Target, a Tat pathway signal protein from Brevundimonas: MTGGSGGGGGGARQTYIQIGTSTANFSRAGGRRGVLTVETGLDVADTDLHARALQSAPRLRAAYNTVITRVAAGLRGDSPPDVERLARELQAATDQALGRAGARFLLGTVMAF

Starting design, a 79-residue minibinder: MELIIYNLDDPENPIFPSQDPEYIRKSGKDIVPLPPGKYKIINEDGEEIIVELEEGYALIQDEYDPELDRYIAIRIVRV

The site centred on the target's strand residues Leu106 to Phe113. The binder's second strand lay alongside them, and its first helix covered target Tyr16 and Leu106. Around the edges sat the target's Pro80 and Pro81 and its charged Arg28, Arg32, Asp43 and Arg104. Every structure and binding effect described here was computed, not measured.

## Ile15Ala+Ser18Asn+Asp30Asn

In the binder's second strand, Ile15 rested on target Met111, while Ser18 lay against target Gly108 and hydrogen-bonded to the Leu107 backbone. Binder loop residue Asp30 had no steady partner. Together, the changes gave a much lower predicted affinity. No reliable pose emerged, and no single change could be blamed.

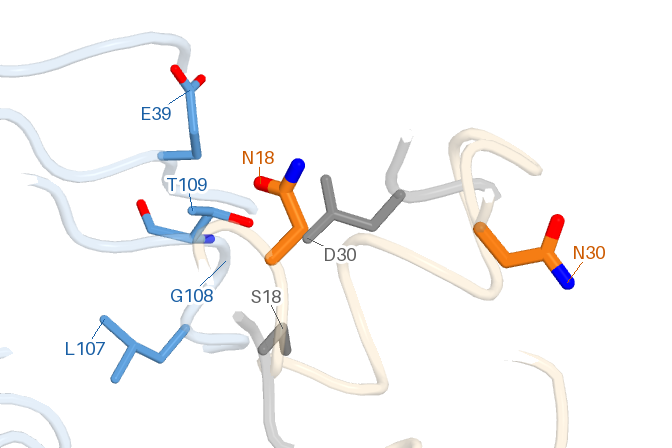
Ser18Asn and Asp30Asn on the earlier pose, with old side chains gray, new ones orange, and target Glu39 and Leu107 to Thr109 blue. Each close-up shows one of several predicted models, with close polar atoms joined by dashes; some don't hold up in repeat predictions, and the text doesn't count them.

## Ser18Asp

This candidate changed only the serine bonded to the target's Leu107 backbone. Its modelled binding was weaker than that of the running best, with no dependable pose. A carboxylate is larger than a hydroxyl and cannot donate a hydrogen bond, so it probably fitted poorly so near the target's main chain.

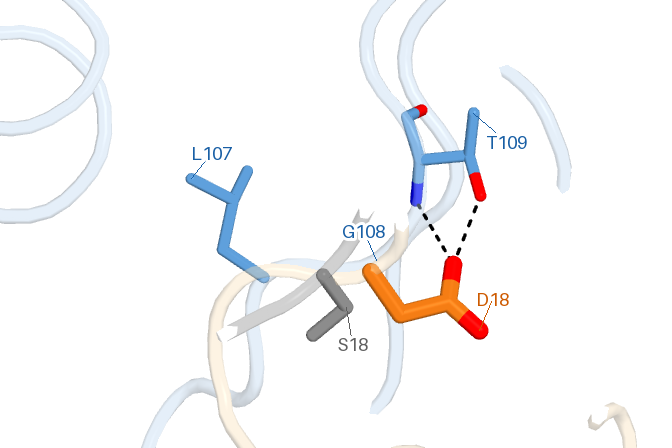
Ser18Asp beside target Leu107, Gly108 and Thr109.

## Tyr23Pro

Tyr23, in the binder's helix, covered target Leu106, Leu107 and Gly108. Given proline, the candidate was expected to fall far short of the running best, and its placement was uncertain. Proline removed the aromatic surface and probably also distorted the helix.

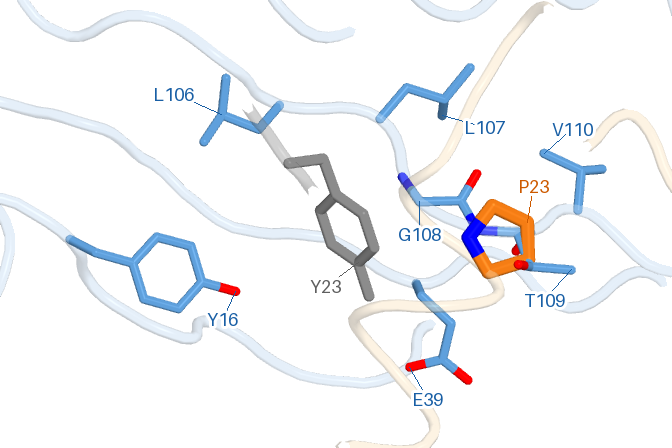
Tyr23Pro on the earlier pose, near target Tyr16 and Leu106 to Val110.

## Phe16Glu

Binder Phe16 touched target Pro80, Pro81, Val83 and Val110, and paired with the Val110 backbone. The prediction for glutamate was a large loss of affinity, without a convincing complex. Putting a charge into this nonpolar patch was probably costly.

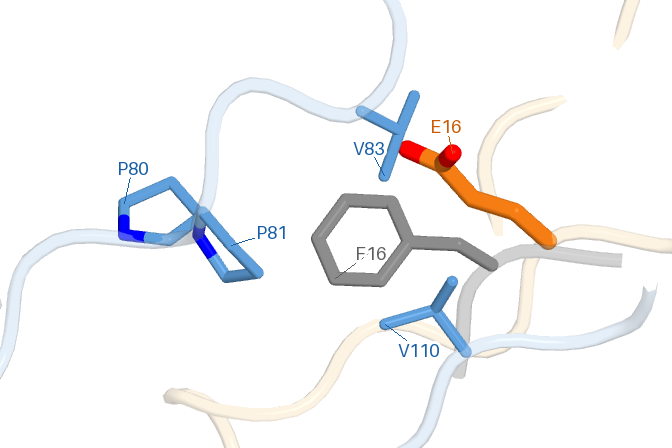
Phe16Glu on the earlier pose, among target Pro80, Pro81, Val83 and Val110.

## Asp30Phe

Asp30 sat in a binder loop without lasting target contact. Phenylalanine there improved the predicted affinity, and this candidate became the running best. The ring found no steady partner either. Elsewhere, binder Tyr23 gained a hydrogen bond to target Glu39, binder Glu2 left target Val83, and binder Glu12 lost its packing and salt bridge with target Arg28. These contacts did not readily explain the gain.

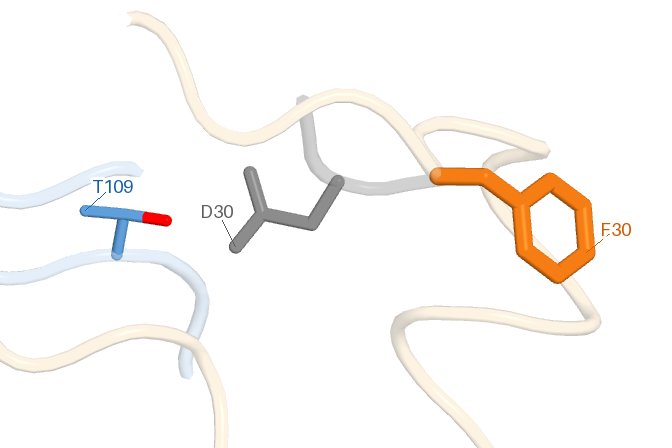
Asp30Phe with target Thr109.

## Asp20Gly

Asp20, in the loop before the binder's helix, formed a salt bridge with target Arg104. Computed binding with glycine was far weaker than that of the running best, and no pose was trustworthy. Losing the charge pair and loosening the loop may both have mattered in this arrangement.

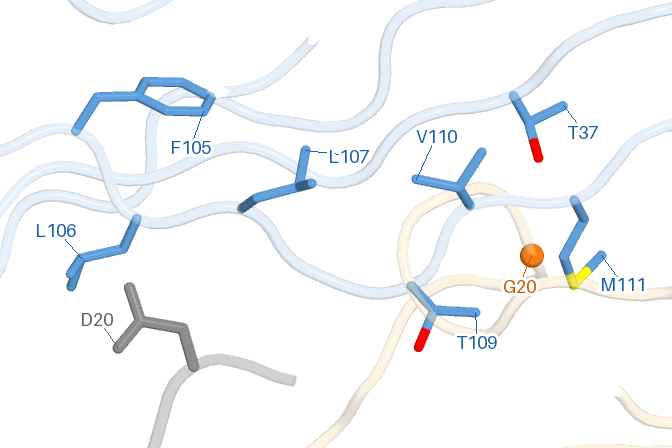
Asp20Gly on the earlier pose, with target Phe105 to Leu107 and Thr109 to Met111.

## Glu12Gln

Binder loop residue Glu12 made a salt bridge with target Arg32. With glutamine, the candidate was expected to roughly equal the running best, and it was not kept. The amide hydrogen-bonded to the same arginine, suggesting that a neutral polar partner sufficed.

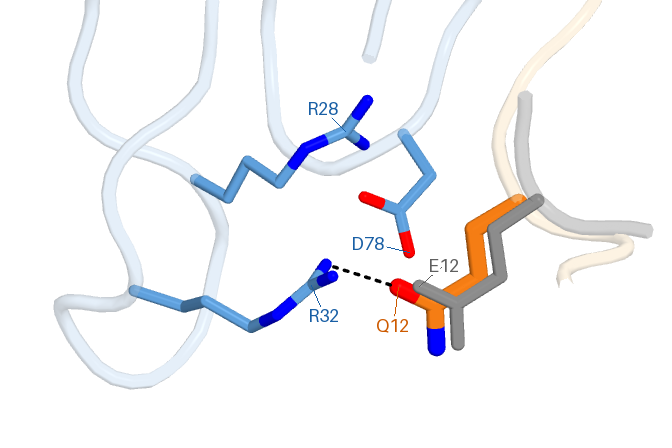
Glu12Gln with target Arg28, Arg32 and Asp78.

## Ser18Trp

Tryptophan replaced the small serine tucked against target Leu107 and Gly108. Predicted affinity dropped sharply, and the binder could not be placed reliably. There was probably no room for an indole.

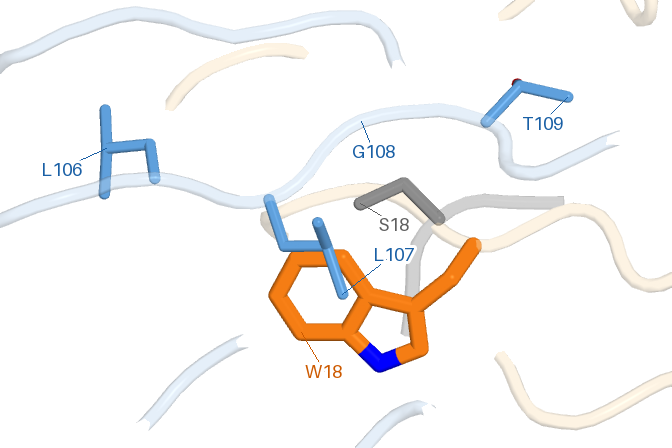
Ser18Trp on the earlier pose, against target Leu106 to Thr109.

## Phe16Leu+Ser18Asn+Tyr23Met

Binder Phe16 touched target Pro81 and Val110. Binder Ser18 and Tyr23 met the target around Leu107 and Gly108, the tyrosine also bonding to target Glu39. The three changes severely compromised modelled affinity.

The pose shifted. Leu16 kept the backbone bond to target Val110 but lost the ring's packing, Asn18 made a backbone hydrogen bond to target Thr109, and Met23 touched target Tyr16, Glu39, Thr40, Leu106 and Gly108. The binder's loop also lost its bonds to target Arg32 and Ala112. Removing two aromatic rings was a plausible cause, though the effects could not be separated.

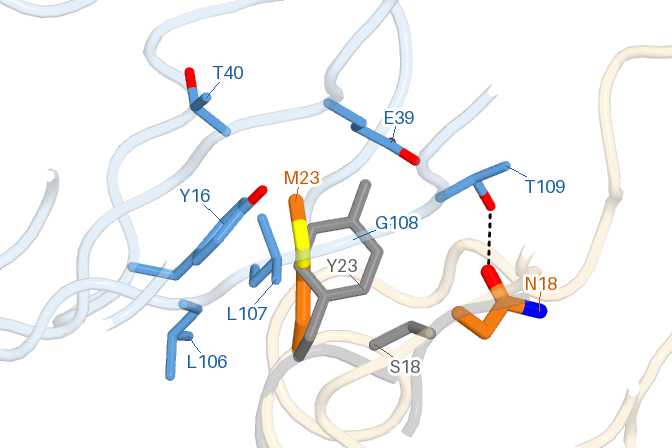
Tyr23Met and Ser18Asn with target Tyr16, Glu39, Thr40 and Leu106 to Thr109.

## Ser27Met

Ser27, in the binder's helix, lay against target Tyr16. With methionine, predicted binding was far weaker than that of the running best, and the pose was unresolved. The longer side chain may have kept the helix from seating.

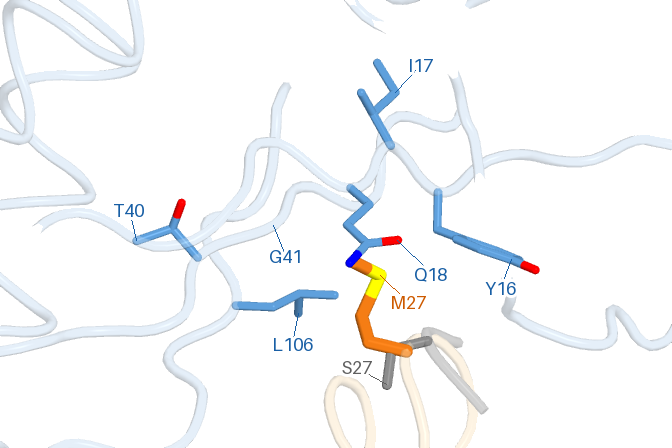
Ser27Met near target Tyr16, Gln18 and Leu106.

## Pro14Tyr+Pro17Ala+Tyr23Lys

Binder Pro14 paired with the target's Ala112 backbone, Pro17 grazed target Thr109, and Tyr23 covered target Leu106 to Gly108. Given these changes, the candidate was expected to trail the running best by a wide margin.

In a shifted pose, Tyr14 reached target Arg28, Asp78 and Ser79, Ala17 brushed target Val110 and Met111, and binder Phe16 took over the Ala112 pairing. Lys23 touched target Tyr16 and Gly108 but neither leucine. That lost cover may have outweighed the new contacts, although no change was tested alone.

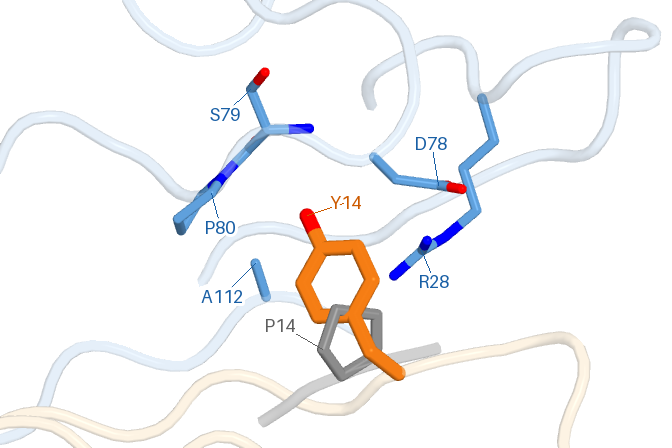
Pro14Tyr, with the old binder laid onto the new pose, near target Arg28, Asp78, Ser79 and Ala112.

## Ile15Met

Binder Ile15 leaned on target Met111. The prediction for methionine was essentially unchanged affinity, so isoleucine stayed. Met15 touched target Thr109 as well as Met111, and binder Phe16 regained target Pro80. Either hydrophobic side chain apparently served.

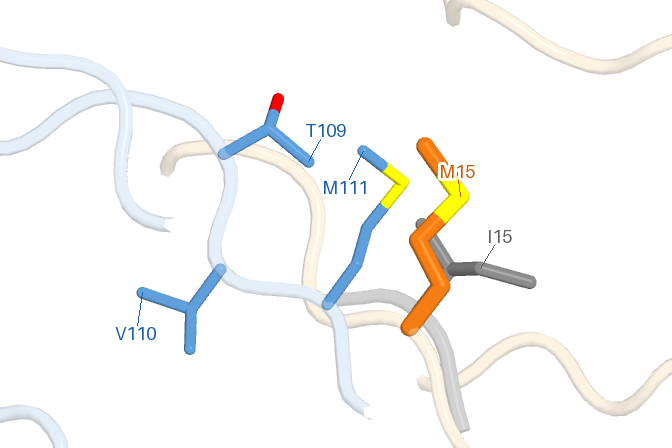
Ile15Met beside target Thr109, Val110 and Met111.

## Glu22Ala

Glu22, in the binder's helix, rested on target Arg104 but also lay near the like charge of target Asp43. Alanine greatly reduced the computed affinity and left no credible pose. Contact with the arginine seemed to matter more than relief from repulsion.

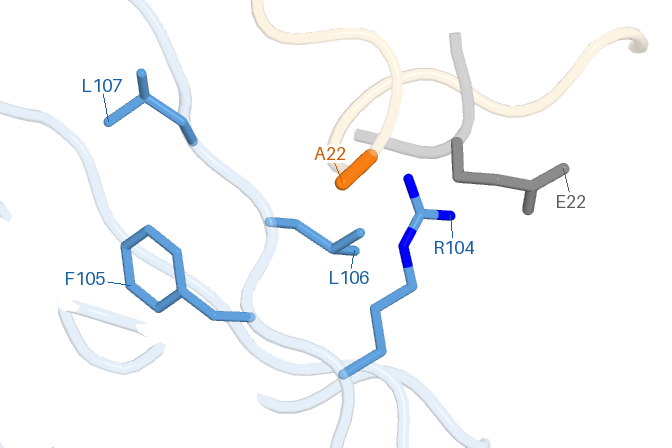
Glu22Ala on the earlier pose, with target Arg104 to Leu107.

## Glu22Arg

This change reversed the charge between target Arg104 and Asp43. Modelled binding was much weaker than that of the running best, again without a settled pose. Any attraction to Asp43 probably failed to offset placing a positive charge beside Arg104.

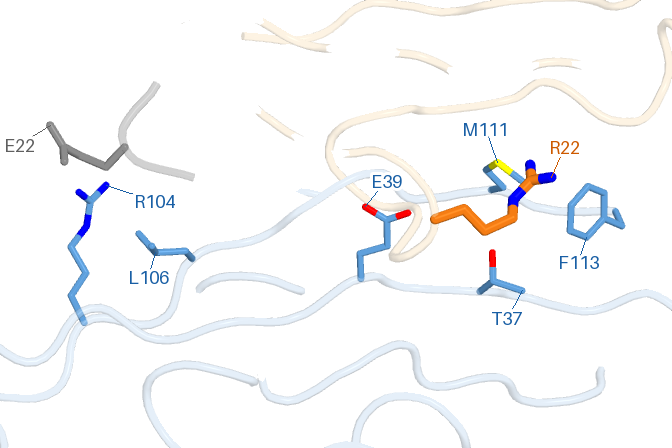
Glu22Arg on the earlier pose, with target Glu39, Arg104 and Leu106.

## Asp20Ser

Serine replaced the aspartate paired with target Arg104. The candidate was expected to bind far less well than the running best, and its position was uncertain. Because serine is less flexible than glycine, this pointed to the lost salt bridge as the shared problem.

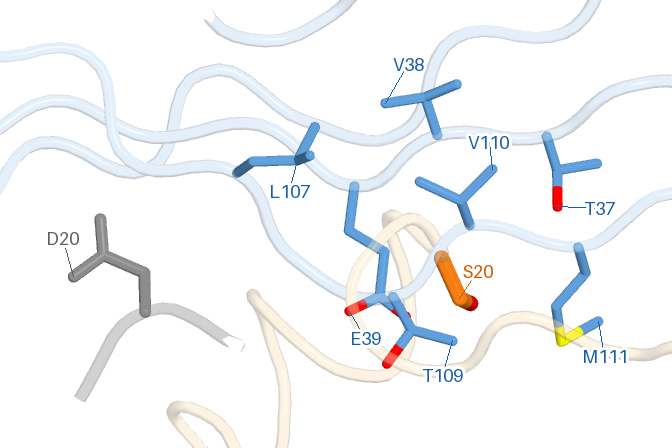
Asp20Ser on the earlier pose, with target Thr37 to Glu39 and Thr109 to Met111.

## Pro17Asn

Pro17, in the binder's second strand, only skimmed target Thr109. Asparagine brought a large predicted loss of affinity and no reliable complex. So slight a contact did not explain this, though a polar residue with little preference for strands may have unsettled the backbone.

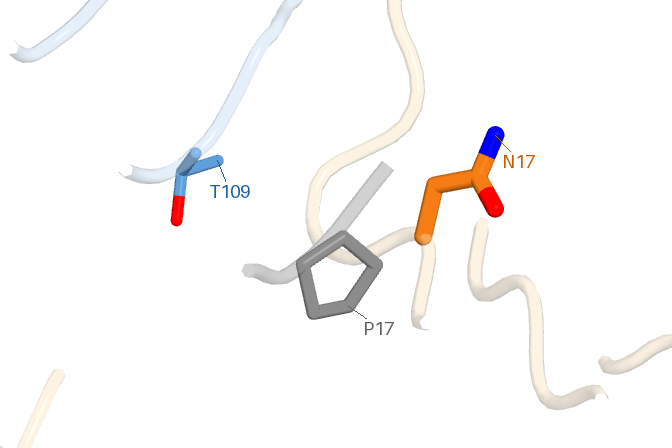
Pro17Asn on the earlier pose, beside target Thr109.

## Asn13Asp+Pro17Val+Asp20Gly

Binder loop residue Asn13 hydrogen-bonded to target Arg28 and touched target Ala112 and Phe113. Pro17 grazed target Thr109, and Asp20 paired with target Arg104. Together, the changes greatly improved predicted affinity, and all three joined Asp30Phe in the running best.

The binder moved along the target strand. Its Phe16 switched backbone partners from Val110 to Ala112, replacing binder Pro14 there, and gained target Pro80, while its Ile15 moved from target Met111 to Phe113. Asp13 lay against target Arg28 and formed a salt bridge with Arg32, Val17 rested on target Met111, and Gly20 brushed target Leu107.

Valine suits strands and restores the backbone NH that proline lacks, so it may have favored the new register, with aspartate anchoring the loop. That could explain why Asp20Gly, damaging alone, was tolerated here, but the credit belonged to the combination.

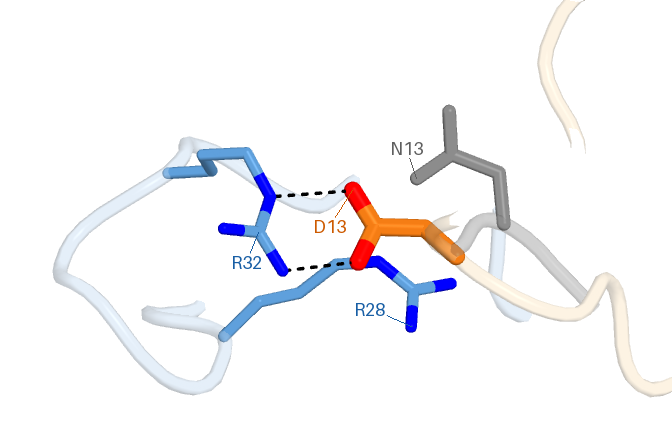
Asn13Asp, with the old binder laid onto the new pose, beside target Arg28 and Arg32.

## Gln61Phe

Gln61, in the binder's fifth strand, had no persistent target contact. With phenylalanine, computed binding was stronger than that of the running best, and the change was kept. The ring only grazed target Thr109, which binder Gln19 no longer engaged. Binder Tyr23 traded its hydrogen bond to target Glu39 for packing against target Thr40 and Gly41, so the benefit may have been indirect.

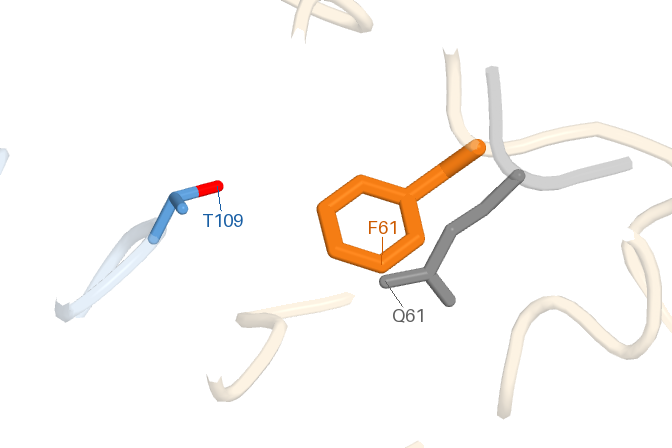
Gln61Phe near target Thr109.

## Pro33His

Binder loop residue Pro33 sat against target Met111. Given histidine, the candidate was expected to fall far below the running best. His33 scarcely reached the methionine, although binder Val32 now touched it. The compact, nonpolar proline probably fitted that surface better and held the loop in shape.

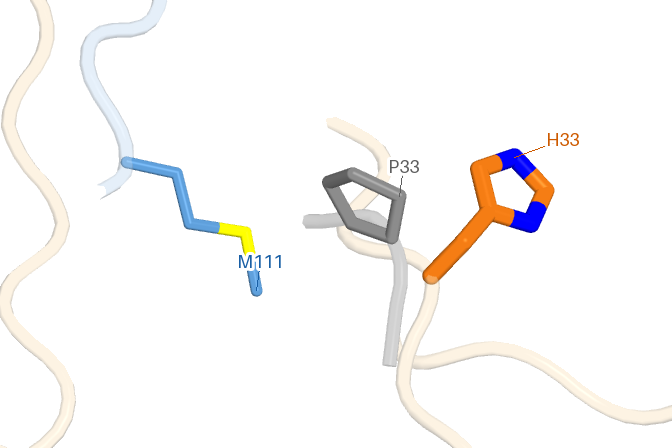
Pro33His beside target Met111.

## The overall best and what the target favors

The best design carried Asn13Asp+Pro17Val+Asp20Gly+Asp30Phe+Gln61Phe. It had a confidently modelled interface and was predicted to bind far better than the start.

Its sequence: MELIIYNLDDPEDPIFVSQGPEYIRKSGKFIVPLPPGKYKIINEDGEEIIVELEEGYALIFDEYDPELDRYIAIRIVRV

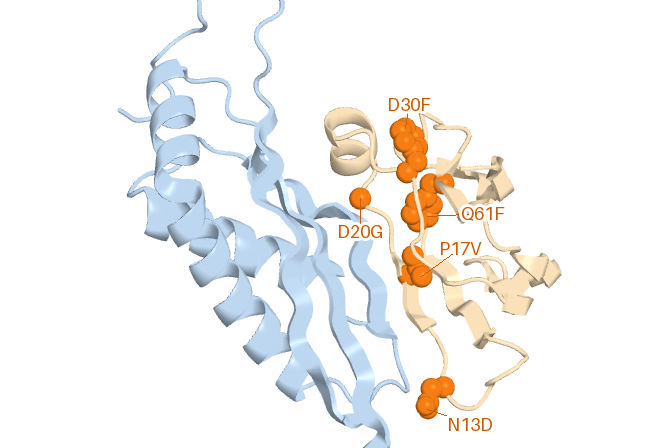
The final complex, with the target pale blue, the binder pale orange and the changed side chains as orange spheres.

The predictions favored a binder strand paired through residues 16 and 18 with the backbone of target Ala112 and Val110. Along it, they favored phenylalanine at 16 against the target's Asp78 to Pro81 loop, and a small serine at 18, although substitutions at both were tried only in the earlier register. Nonpolar binder residues at 15, 17, 33 and 34 surrounded target Met111.

In the binder's helix, the preferred set was tyrosine at 23 over target Leu106 to Gly108, glutamate at 22 by target Arg104, and a small residue at 27 against target Tyr16. Binder Lys26, never varied, paired with target Asp43. Acidic residues at 12 and 13 suited target Arg28 and Arg32, with glutamine also acceptable at 12. Phenylalanines at 30 and 61 helped for less clear reasons.

The predictions disfavored glutamate at 16, larger side chains at 18 or 27, proline at 23, asparagine at 17, histidine at 33 and loss of the acid at 22. The acid at 20 was dispensable only alongside the changes at 13 and 17, in the shifted register.